# Substitutions in an antibody Fv against a Sinirhodobacter Lrp/AsnC regulator

The surface covered by this antibody Fv spanned two helices, the neighbouring strands and several loops of an Lrp/AsnC family transcriptional regulator from Sinirhodobacter. It combined a hydrophobic patch with many acidic side chains. All structures and binding effects described here came from a structure prediction model, and none was tested in a laboratory.

Target sequence, possibly one domain of the protein: MRCVFVQFRCQPGKTYEVADAIYEREVVSELYSTSGDFDLIAKVYVPDEADVGHFLNETLFDIPGIARTLTTMTFRAF

Starting Fv: VH: EVQLVESGGGLVQPGGSLRLSCAASGFIYDIYSMSWVRQAPGKGLEWVATINNLRGRTYYLDSVKGRFTISRDSSKNTLYLQMNSLRAEDTAVYYCAPSRWYAIYYWGQGTLVTVSS VL: DIQMTQSPSSLSASVGDRVTITCKASQNIRAYVAWYQQKPGKAPKTLIYLASYLHTGVPSRFSGSGSGTDFTLTISSLQPEDFATYFCLQGYDYPYTFGQGTKVEIK

Predicted complex (target, then binder):
């Protein structure tokens, strides 16, 4: 499994609805509200054989109320 | 190596109760939703209940809702199914079934529940 | 509830045959299909998840395909250990539902 972090900027007033939908997806391991340019951050495990972009589009990015996202790839845990 | 050891099955009269347990090891317990799947003798597979890994939301097959309670203890890597008001149609092998990526990902060996008078 | 209809219900095949099992969903479920193998008296074993990804340790003769409503499990060259019952599962929405199973028997 590869670990990636996905930050979500939500449309105005939609953050709780988006978070609730994310909780129902069986790809997210942790989800937090954040300050700054984004509203949410998720820890996501992706199958090793998957294209990360396609996997996220298929499993997460179809949720209504997402304005933009930022995906951070990880290489090493300390 | 992944290990899922179910226990708590047995013979019980209709209207009785049983509590199933599943001890899990060999994988990161907290990233999986946990499910119970059952199989009546000679029949297909039937999903029973899931407890979500995030906020612990629970989901139930309609025919068991109100009678069965799924729970998990992450400090012990253990899944439970409390089964009350048991009926003959609940007779099955019950599998501990961690799920991820919209699938049952691992399977235990099962524990037999027999409900008969 | 989402119905999963498998076909065929059973089939007879010889070692070395190409075997195809299909599963049809009553609505669009994207790629949220898994496939399982079960031998008599044993727990199911996960073969395929997300329609096409092989579970760890599954031989490459197994493959899965499909999206939307129509899904296929293929065994490219049947081996003696592949005689079993196969199930599909949709994980798109609760309640999760299995197909009724396909029994693969030796000819």
């Amino acid at each position: 499994m590869r670990c990636v972090f996905v930050q979500f900027r939500c449309q105005p007033g939609k953050t709780y609805e988006v978070a609730d939908a994310i909780y129902e997806r069986e790809v997210v391991s942790e989800l937090y509200s954040t300050s700054g340019d984004f509203d949410l951050i998720a820890k996501v495990y992706v199958p090793d054989e998957a294209d990360v972009g396609h996997f996220l589009n298929e499993t997460l990015f179809d949720i209504p109320g997402i304005a933009r996202t930022l995906t951070t790839m990880t290489f090493r845990a300390f | 190596e992944v290990q899922l050891v179910e226990s708590g099955g047995g013979l019980v009269q209709p209207g009785g109760s049983l509590r199933l347990s599943c001890a899990a090891s060999g994988f990161i317990y907290d990233i999986y939703s946990m499910s119970w799947v059952r199989q009546a003798p000679g029949k297909g597979l039937e999903w029973v209940a899931t407890i979500n890994n995030l906020r612990g939301r629970t989901y139930y097959l309609d025919s068991v809702k109100g009678r069965f309670t799924i729970s998990r203890d992450s400090s012990k890597n253990t899944l439970y199914l409390q089964m009350n008001s048991l009926r003959a149609e609940d007779t099955a092998v019950y599998y501990c079934a961690p799920s991820r990526w919209y699938a049952i990902y691992y399977w235990g060996q099962g524990t037999l529940v027999t409900v008969s008078s | 509830d989402i119905q999963m209809t498998q076909s065929p219900s059973s089939l007879s095949a010889s070692v070395g045959d190409r075997v195809t099992i299909t599963c049809k969903a009553s609505q669009n479920i994207r790629a949220y299909v898994a496939w399982y193998q079960q031998k008599p008296g044993k727990a199911p074993k996960t073969l395929i998840y997300l329609a096409s990804y092989l579970h760890t340790g599954v031989p490459s003769r197994f493959s899965g395909s499909g999206s939307g409503t129509d899904f296929t499990l293929t065994i490219s060259s049947l081996q003696p250990e592949d005689f079993a019952t196969y199930f599909c599962l949709q994980g798109y929405d609760y309640p999760y539902t299995f197909g009724q199973g396909t029994k693969v028997e030796i000819k």

Residues are numbered sequentially along each chain, without an antibody numbering scheme. Each mutant was made from the working design, meaning the best so far, and compared with it.

## Heavy-chain Asn53→Ser

Heavy-chain Asn53, in CDR-H2, only grazed target Val28 and Ser29. The serine mutant was expected to bind about as well and was not kept. Serine made no lasting target contact, which suggested that the asparagine had contributed little.

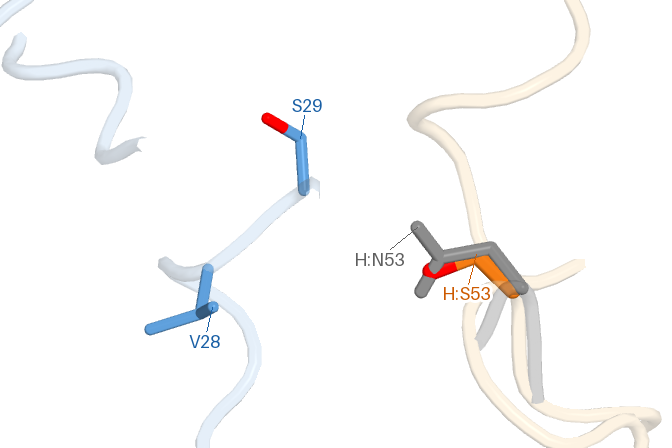
Heavy-chain Asn53→Ser, with the old side chain in gray, the new one in orange, and target Val28 and Ser29 in blue. These views use one predicted model apiece and draw its polar contacts as dashes; the description keeps to bonds found in a majority of the models.

## Heavy-chain Leu54→Ser

In the same loop, heavy-chain Leu54 lay against target Tyr23, Val28 and Ser29. Serine left predicted binding essentially unchanged, and leucine stayed. The smaller residue reached only Tyr23, so the broader hydrophobic contact appeared dispensable.

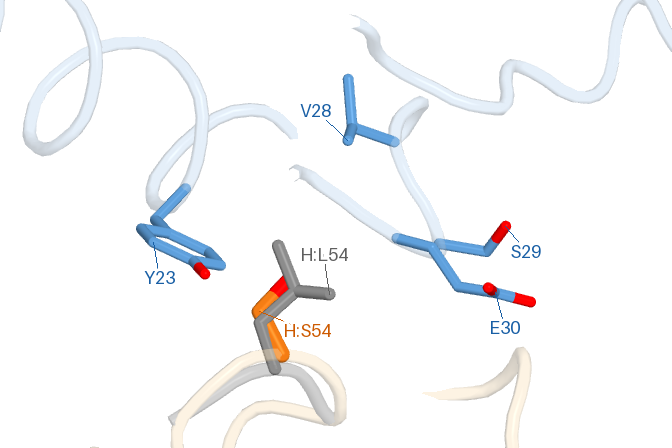
Heavy-chain Leu54→Ser beside target Tyr23, Val28, Ser29 and Glu30.

## Light-chain Leu50→Pro

Light-chain Leu50, in CDR-L2, rested on target Phe55. With proline there, the Fv was expected to be a far weaker binder, and the substitution was dropped. No reliable bound arrangement emerged, so contacts could not explain the result. Proline restricts the backbone and may have distorted the loop while removing a hydrophobic contact.

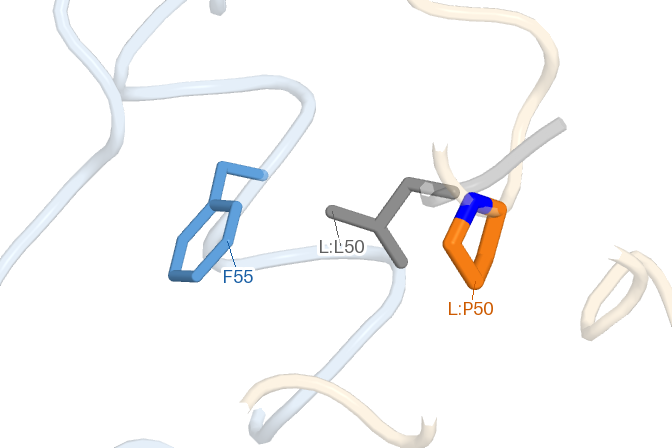
Light-chain Leu50→Pro with target Phe55.

## Light-chain Leu54→Ile

Further along CDR-L2, light-chain Leu54 made marginal contact with target Glu49. Isoleucine brought no appreciable change in expected binding and was not adopted. Its contact was equally faint, as suited a conservative exchange at the rim of the interface.

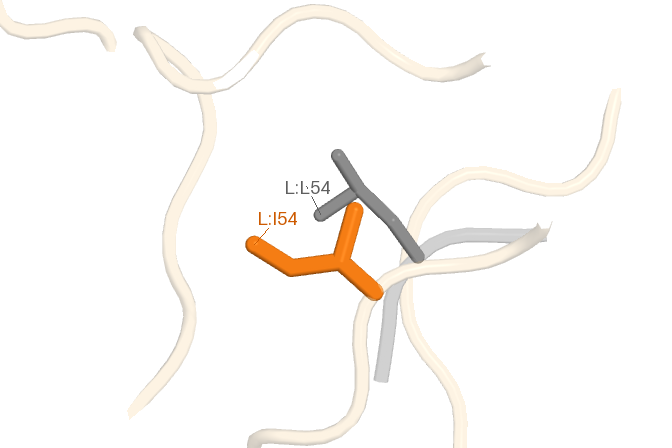
Light-chain Leu54→Ile, with no target residue near enough to be drawn.

## Light-chain Tyr94→Phe

Light-chain Tyr94, in CDR-L3, formed a hydrogen bond with target Glu26. The phenylalanine mutant was expected to be neither a stronger nor a weaker binder, so tyrosine remained. Without the hydroxyl, the ring merely brushed Glu26. That glutamate had several other partners in the Fv, which probably made this bond redundant.

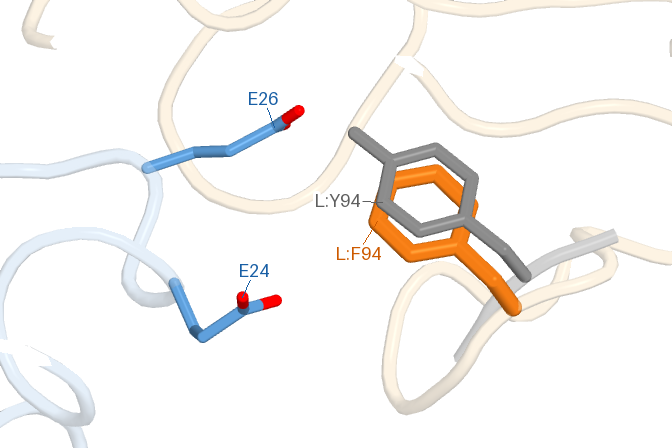
Light-chain Tyr94→Phe near target Glu24 and Glu26.

## Heavy-chain Ser33→Thr

Heavy-chain Ser33, in CDR-H1, scarcely reached target Glu26. Predicted binding held level with threonine, and the starting Fv remained the working design. Threonine did settle against Glu26, but an extra methyl group beside a charged residue apparently offered little.

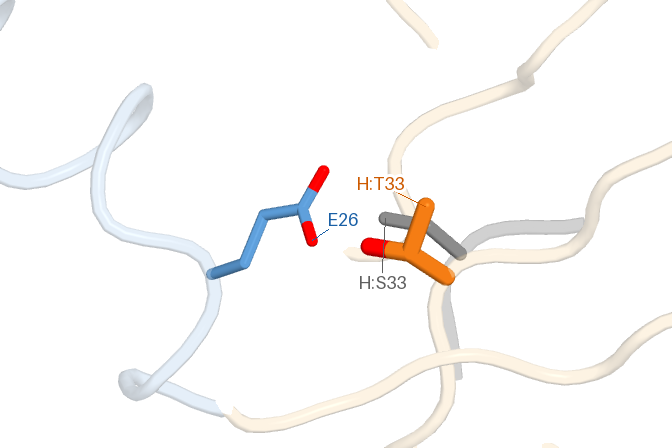
Heavy-chain Ser33→Thr next to target Glu26.

## Heavy-chain Arg100→Leu

In CDR-H3, heavy-chain Arg100 hydrogen-bonded to the backbone of target Val27 and leaned on target Tyr45. The leucine mutant was expected to be a stronger binder and became the working design.

Leucine only skimmed target Met1 and Glu26. Heavy-chain Tyr102 also lost its contact with target Val27 and its bond to the target Thr59 backbone, while light-chain Arg30 came near the like-charged target Arg25. These contacts did not explain the gain. Possibly, confining a long, charged side chain here had cost more than its interactions returned.

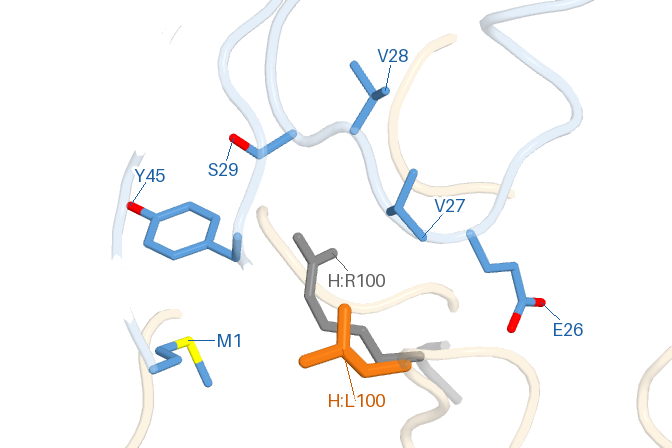
Heavy-chain Arg100→Leu among target Met1, Glu26, Val27 and Tyr45.

## Light-chain Tyr32→Arg

Light-chain Tyr32, in CDR-L1, donated a hydrogen bond to the backbone of target Glu58. Arginine was expected to make a stronger binder, and it joined heavy-chain Leu100 in the working design.

The new side chain kept the backbone bond and added a salt bridge to target Asp62, despite lying near target Arg25. Light-chain Arg30 moved away from Arg25, switched its salt bridge from Asp62 to Glu58 and bonded to the target Asn57 backbone. Heavy-chain Tyr102 recovered its bond to target Thr59, although heavy-chain Arg55 lost a salt bridge to target Asp20. Better charge pairing around Glu58 and Asp62 was the likely benefit.

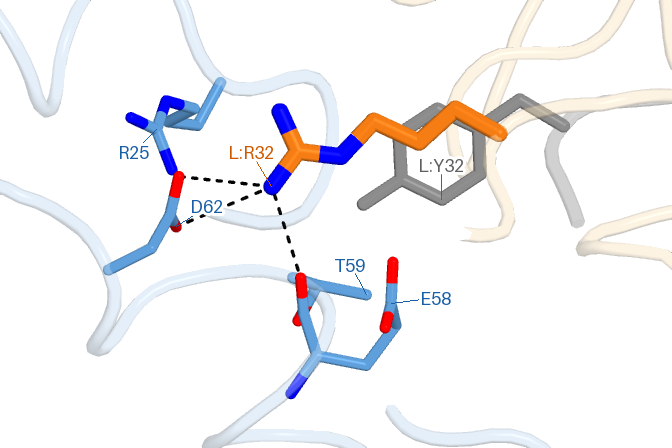
Light-chain Tyr32→Arg with target Arg25, Glu58, Thr59 and Asp62.

## Heavy-chain Tyr102→Trp

Heavy-chain Tyr102, in CDR-H3, nestled against target Arg25, Glu26, Val27 and Thr59 and hydrogen-bonded to the Thr59 backbone. A weaker binder was expected with tryptophan, so tyrosine was retained. The larger ring touched the same residues and a backbone bond with Glu26 survived, but the Thr59 bond disappeared. Light-chain Arg30 and Ala31 also lost contacts with target Asn57 and Glu58, respectively, suggesting that the bulk disturbed the fit along that helix.

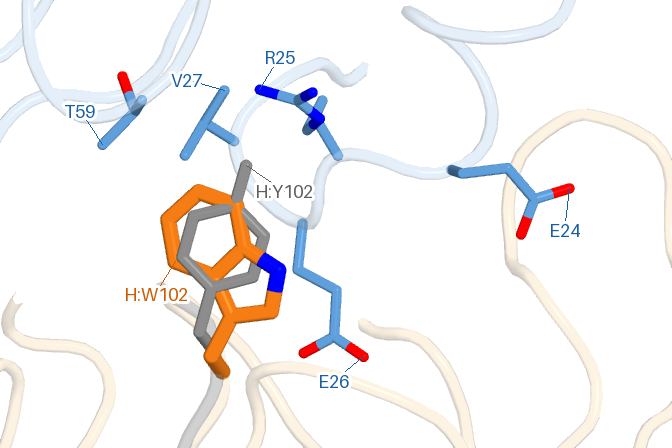
Heavy-chain Tyr102→Trp beside target Arg25, Glu26, Val27 and Thr59.

## Light-chain Tyr49→Asp

Light-chain Tyr49, a framework residue, sat against target Pro47 and hydrogen-bonded to target Glu49. The aspartate mutant was expected to be a much weaker binder and was discarded. Aspartate held no stable target contact. Losing the ring and its hydroxyl probably mattered, perhaps compounded by repulsion from Glu49.

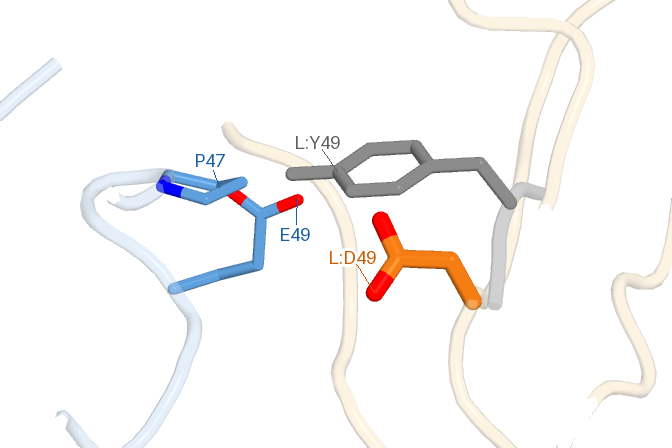
Light-chain Tyr49→Asp with target Pro47 and Glu49.

## Heavy-chain Asn52→Gly

Heavy-chain Asn52, in CDR-H2, hydrogen-bonded to the backbone of target Tyr23. Expected binding was similar with glycine, which was not carried forward. The position lost its hold on the target, and around target Glu26, heavy-chain Ser33 gained contact while heavy-chain Ser99 lost its hydrogen bond and light-chain Tyr96 its packing. The asparagine's bond therefore seemed inessential.

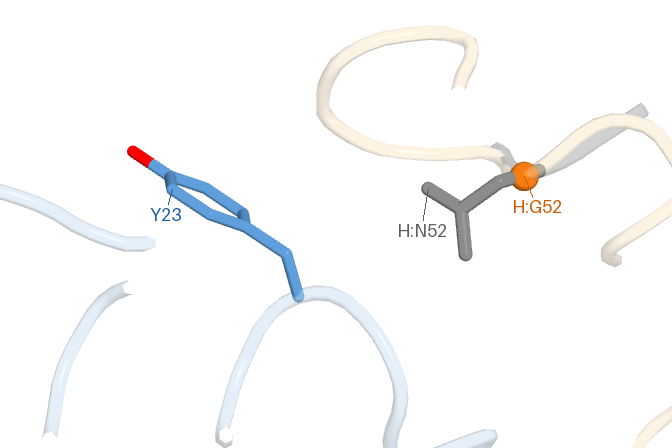
Heavy-chain Asn52→Gly near target Tyr23.

## Heavy-chain Leu100→Tyr

Heavy-chain Leu100 had only glancing contact with target Met1 and Glu26. Tyrosine at this CDR-H3 position was expected to give a weaker binder, and leucine stayed. Yet tyrosine touched more, lying against target Glu26, Val27 and Tyr45 and bonding to the Val27 backbone. Arginine had made that bond too and also fared worse than leucine. Contacts alone explained neither result, but the site may have preferred a smaller, nonpolar side chain.

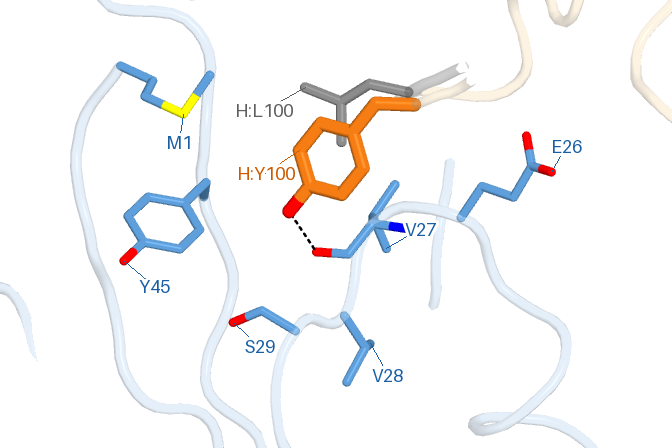
Heavy-chain Leu100→Tyr among target Met1, Glu26, Val27 and Tyr45.

## Heavy-chain Tyr59→Ala

Heavy-chain Tyr59, in CDR-H2, had hydrogen-bonded to target Glu24 at the start but hardly met it in the working design. The alanine mutant was expected to be a comparable binder and was set aside. Alanine made no persistent contact, while heavy-chain Arg55 gained a salt bridge to target Asp20 and light-chain Tyr96 a bond to target Glu26. The ring appeared to carry little of the interface.

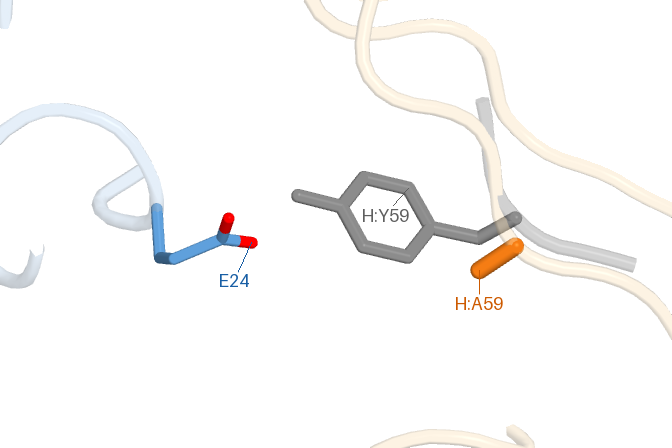
Heavy-chain Tyr59→Ala near target Glu24.

## Light-chain Tyr49→Arg

This substitution replaced the framework tyrosine that met target Pro47 and Glu49 with a positive residue. A far weaker binder was expected, and the working design kept light-chain Tyr49. Arginine formed a salt bridge with Glu49 but no longer covered Pro47, and heavy-chain Asn53 lost a bond to the target Val28 backbone. Since both charges fared badly here, the aromatic contact with proline was probably what mattered most.

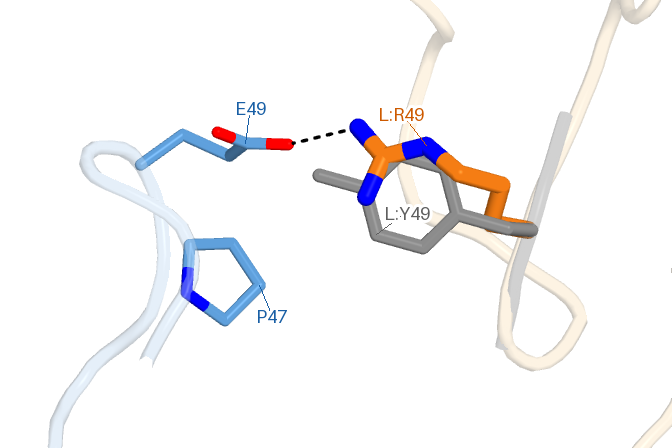
Light-chain Tyr49→Arg with target Pro47 and Glu49.

## Heavy-chain Ile28→Thr

Heavy-chain Ile28, in CDR-H1, had no consistent contact with the target. Threonine made no real difference to predicted binding and was not kept. It likewise stayed clear of the target, presumably because the position lay outside the interface.

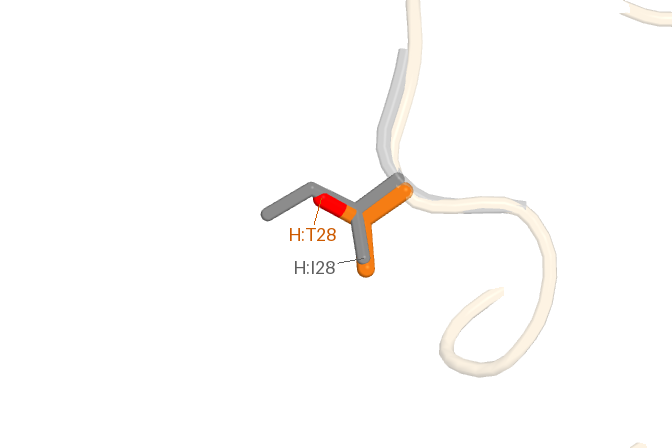
Heavy-chain Ile28→Thr, with no target residue close enough to appear.

## The final design: heavy-chain Arg100→Leu / light-chain Tyr32→Arg

The best design overall carried these two substitutions. It was expected to be a far stronger binder than the starting Fv, although its interface was predicted with only moderate confidence.

Final Fv: VH: EVQLVESGGGLVQPGGSLRLSCAASGFIYDIYSMSWVRQAPGKGLEWVATINNLRGRTYYLDSVKGRFTISRDSSKNTLYLQMNSLRAEDTAVYYCAPSLWYAIYYWGQGTLVTVSS VL: DIQMTQSPSSLSASVGDRVTITCKASQNIRARVAWYQQKPGKAPKTLIYLASYLHTGVPSRFSGSGSGTDFTLTISSLQPEDFATYFCLQGYDYPYTFGQGTKVEIK

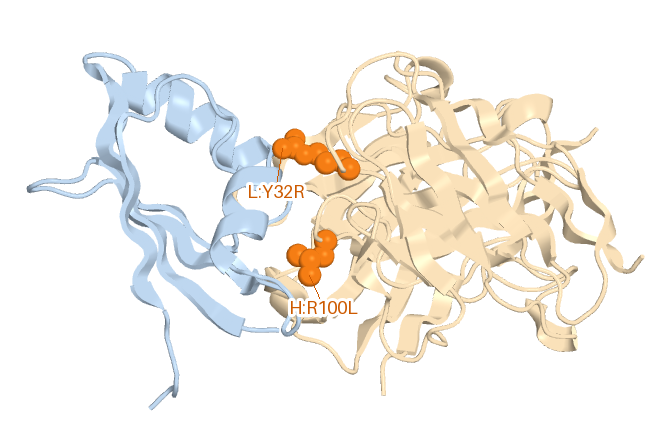
The whole final complex, with the target in pale blue, the binder in pale orange and the side chains that differ from the start as orange spheres.

## What the predictions favored on this target

CDR-H3 formed the centre of the modelled interface. Heavy-chain Trp101 lay against target Met1, Val27, Tyr45, Val46, Pro47 and Phe55, though no substitution tested its importance. Beside it, the predictions favored tyrosine over tryptophan at heavy-chain 102, and nonpolar leucine over arginine or tyrosine at heavy-chain 100.

They also favored an aromatic residue at light-chain 49 against target Pro47, leucine over proline at light-chain 50 against target Phe55, and arginine at light-chain 32, which worked with light-chain Arg30 to engage target Glu58 and Asp62. The single substitutions tried in CDR-H1, CDR-H2 and CDR-L3 were tolerated without benefit.

The changes to avoid were above all a charge at light-chain 49 or proline at light-chain 50, followed by added bulk at heavy-chain 100 or 102. Positive charge suited this acidic surface only locally, and an extra hydrogen bond or salt bridge did not by itself mean stronger predicted binding.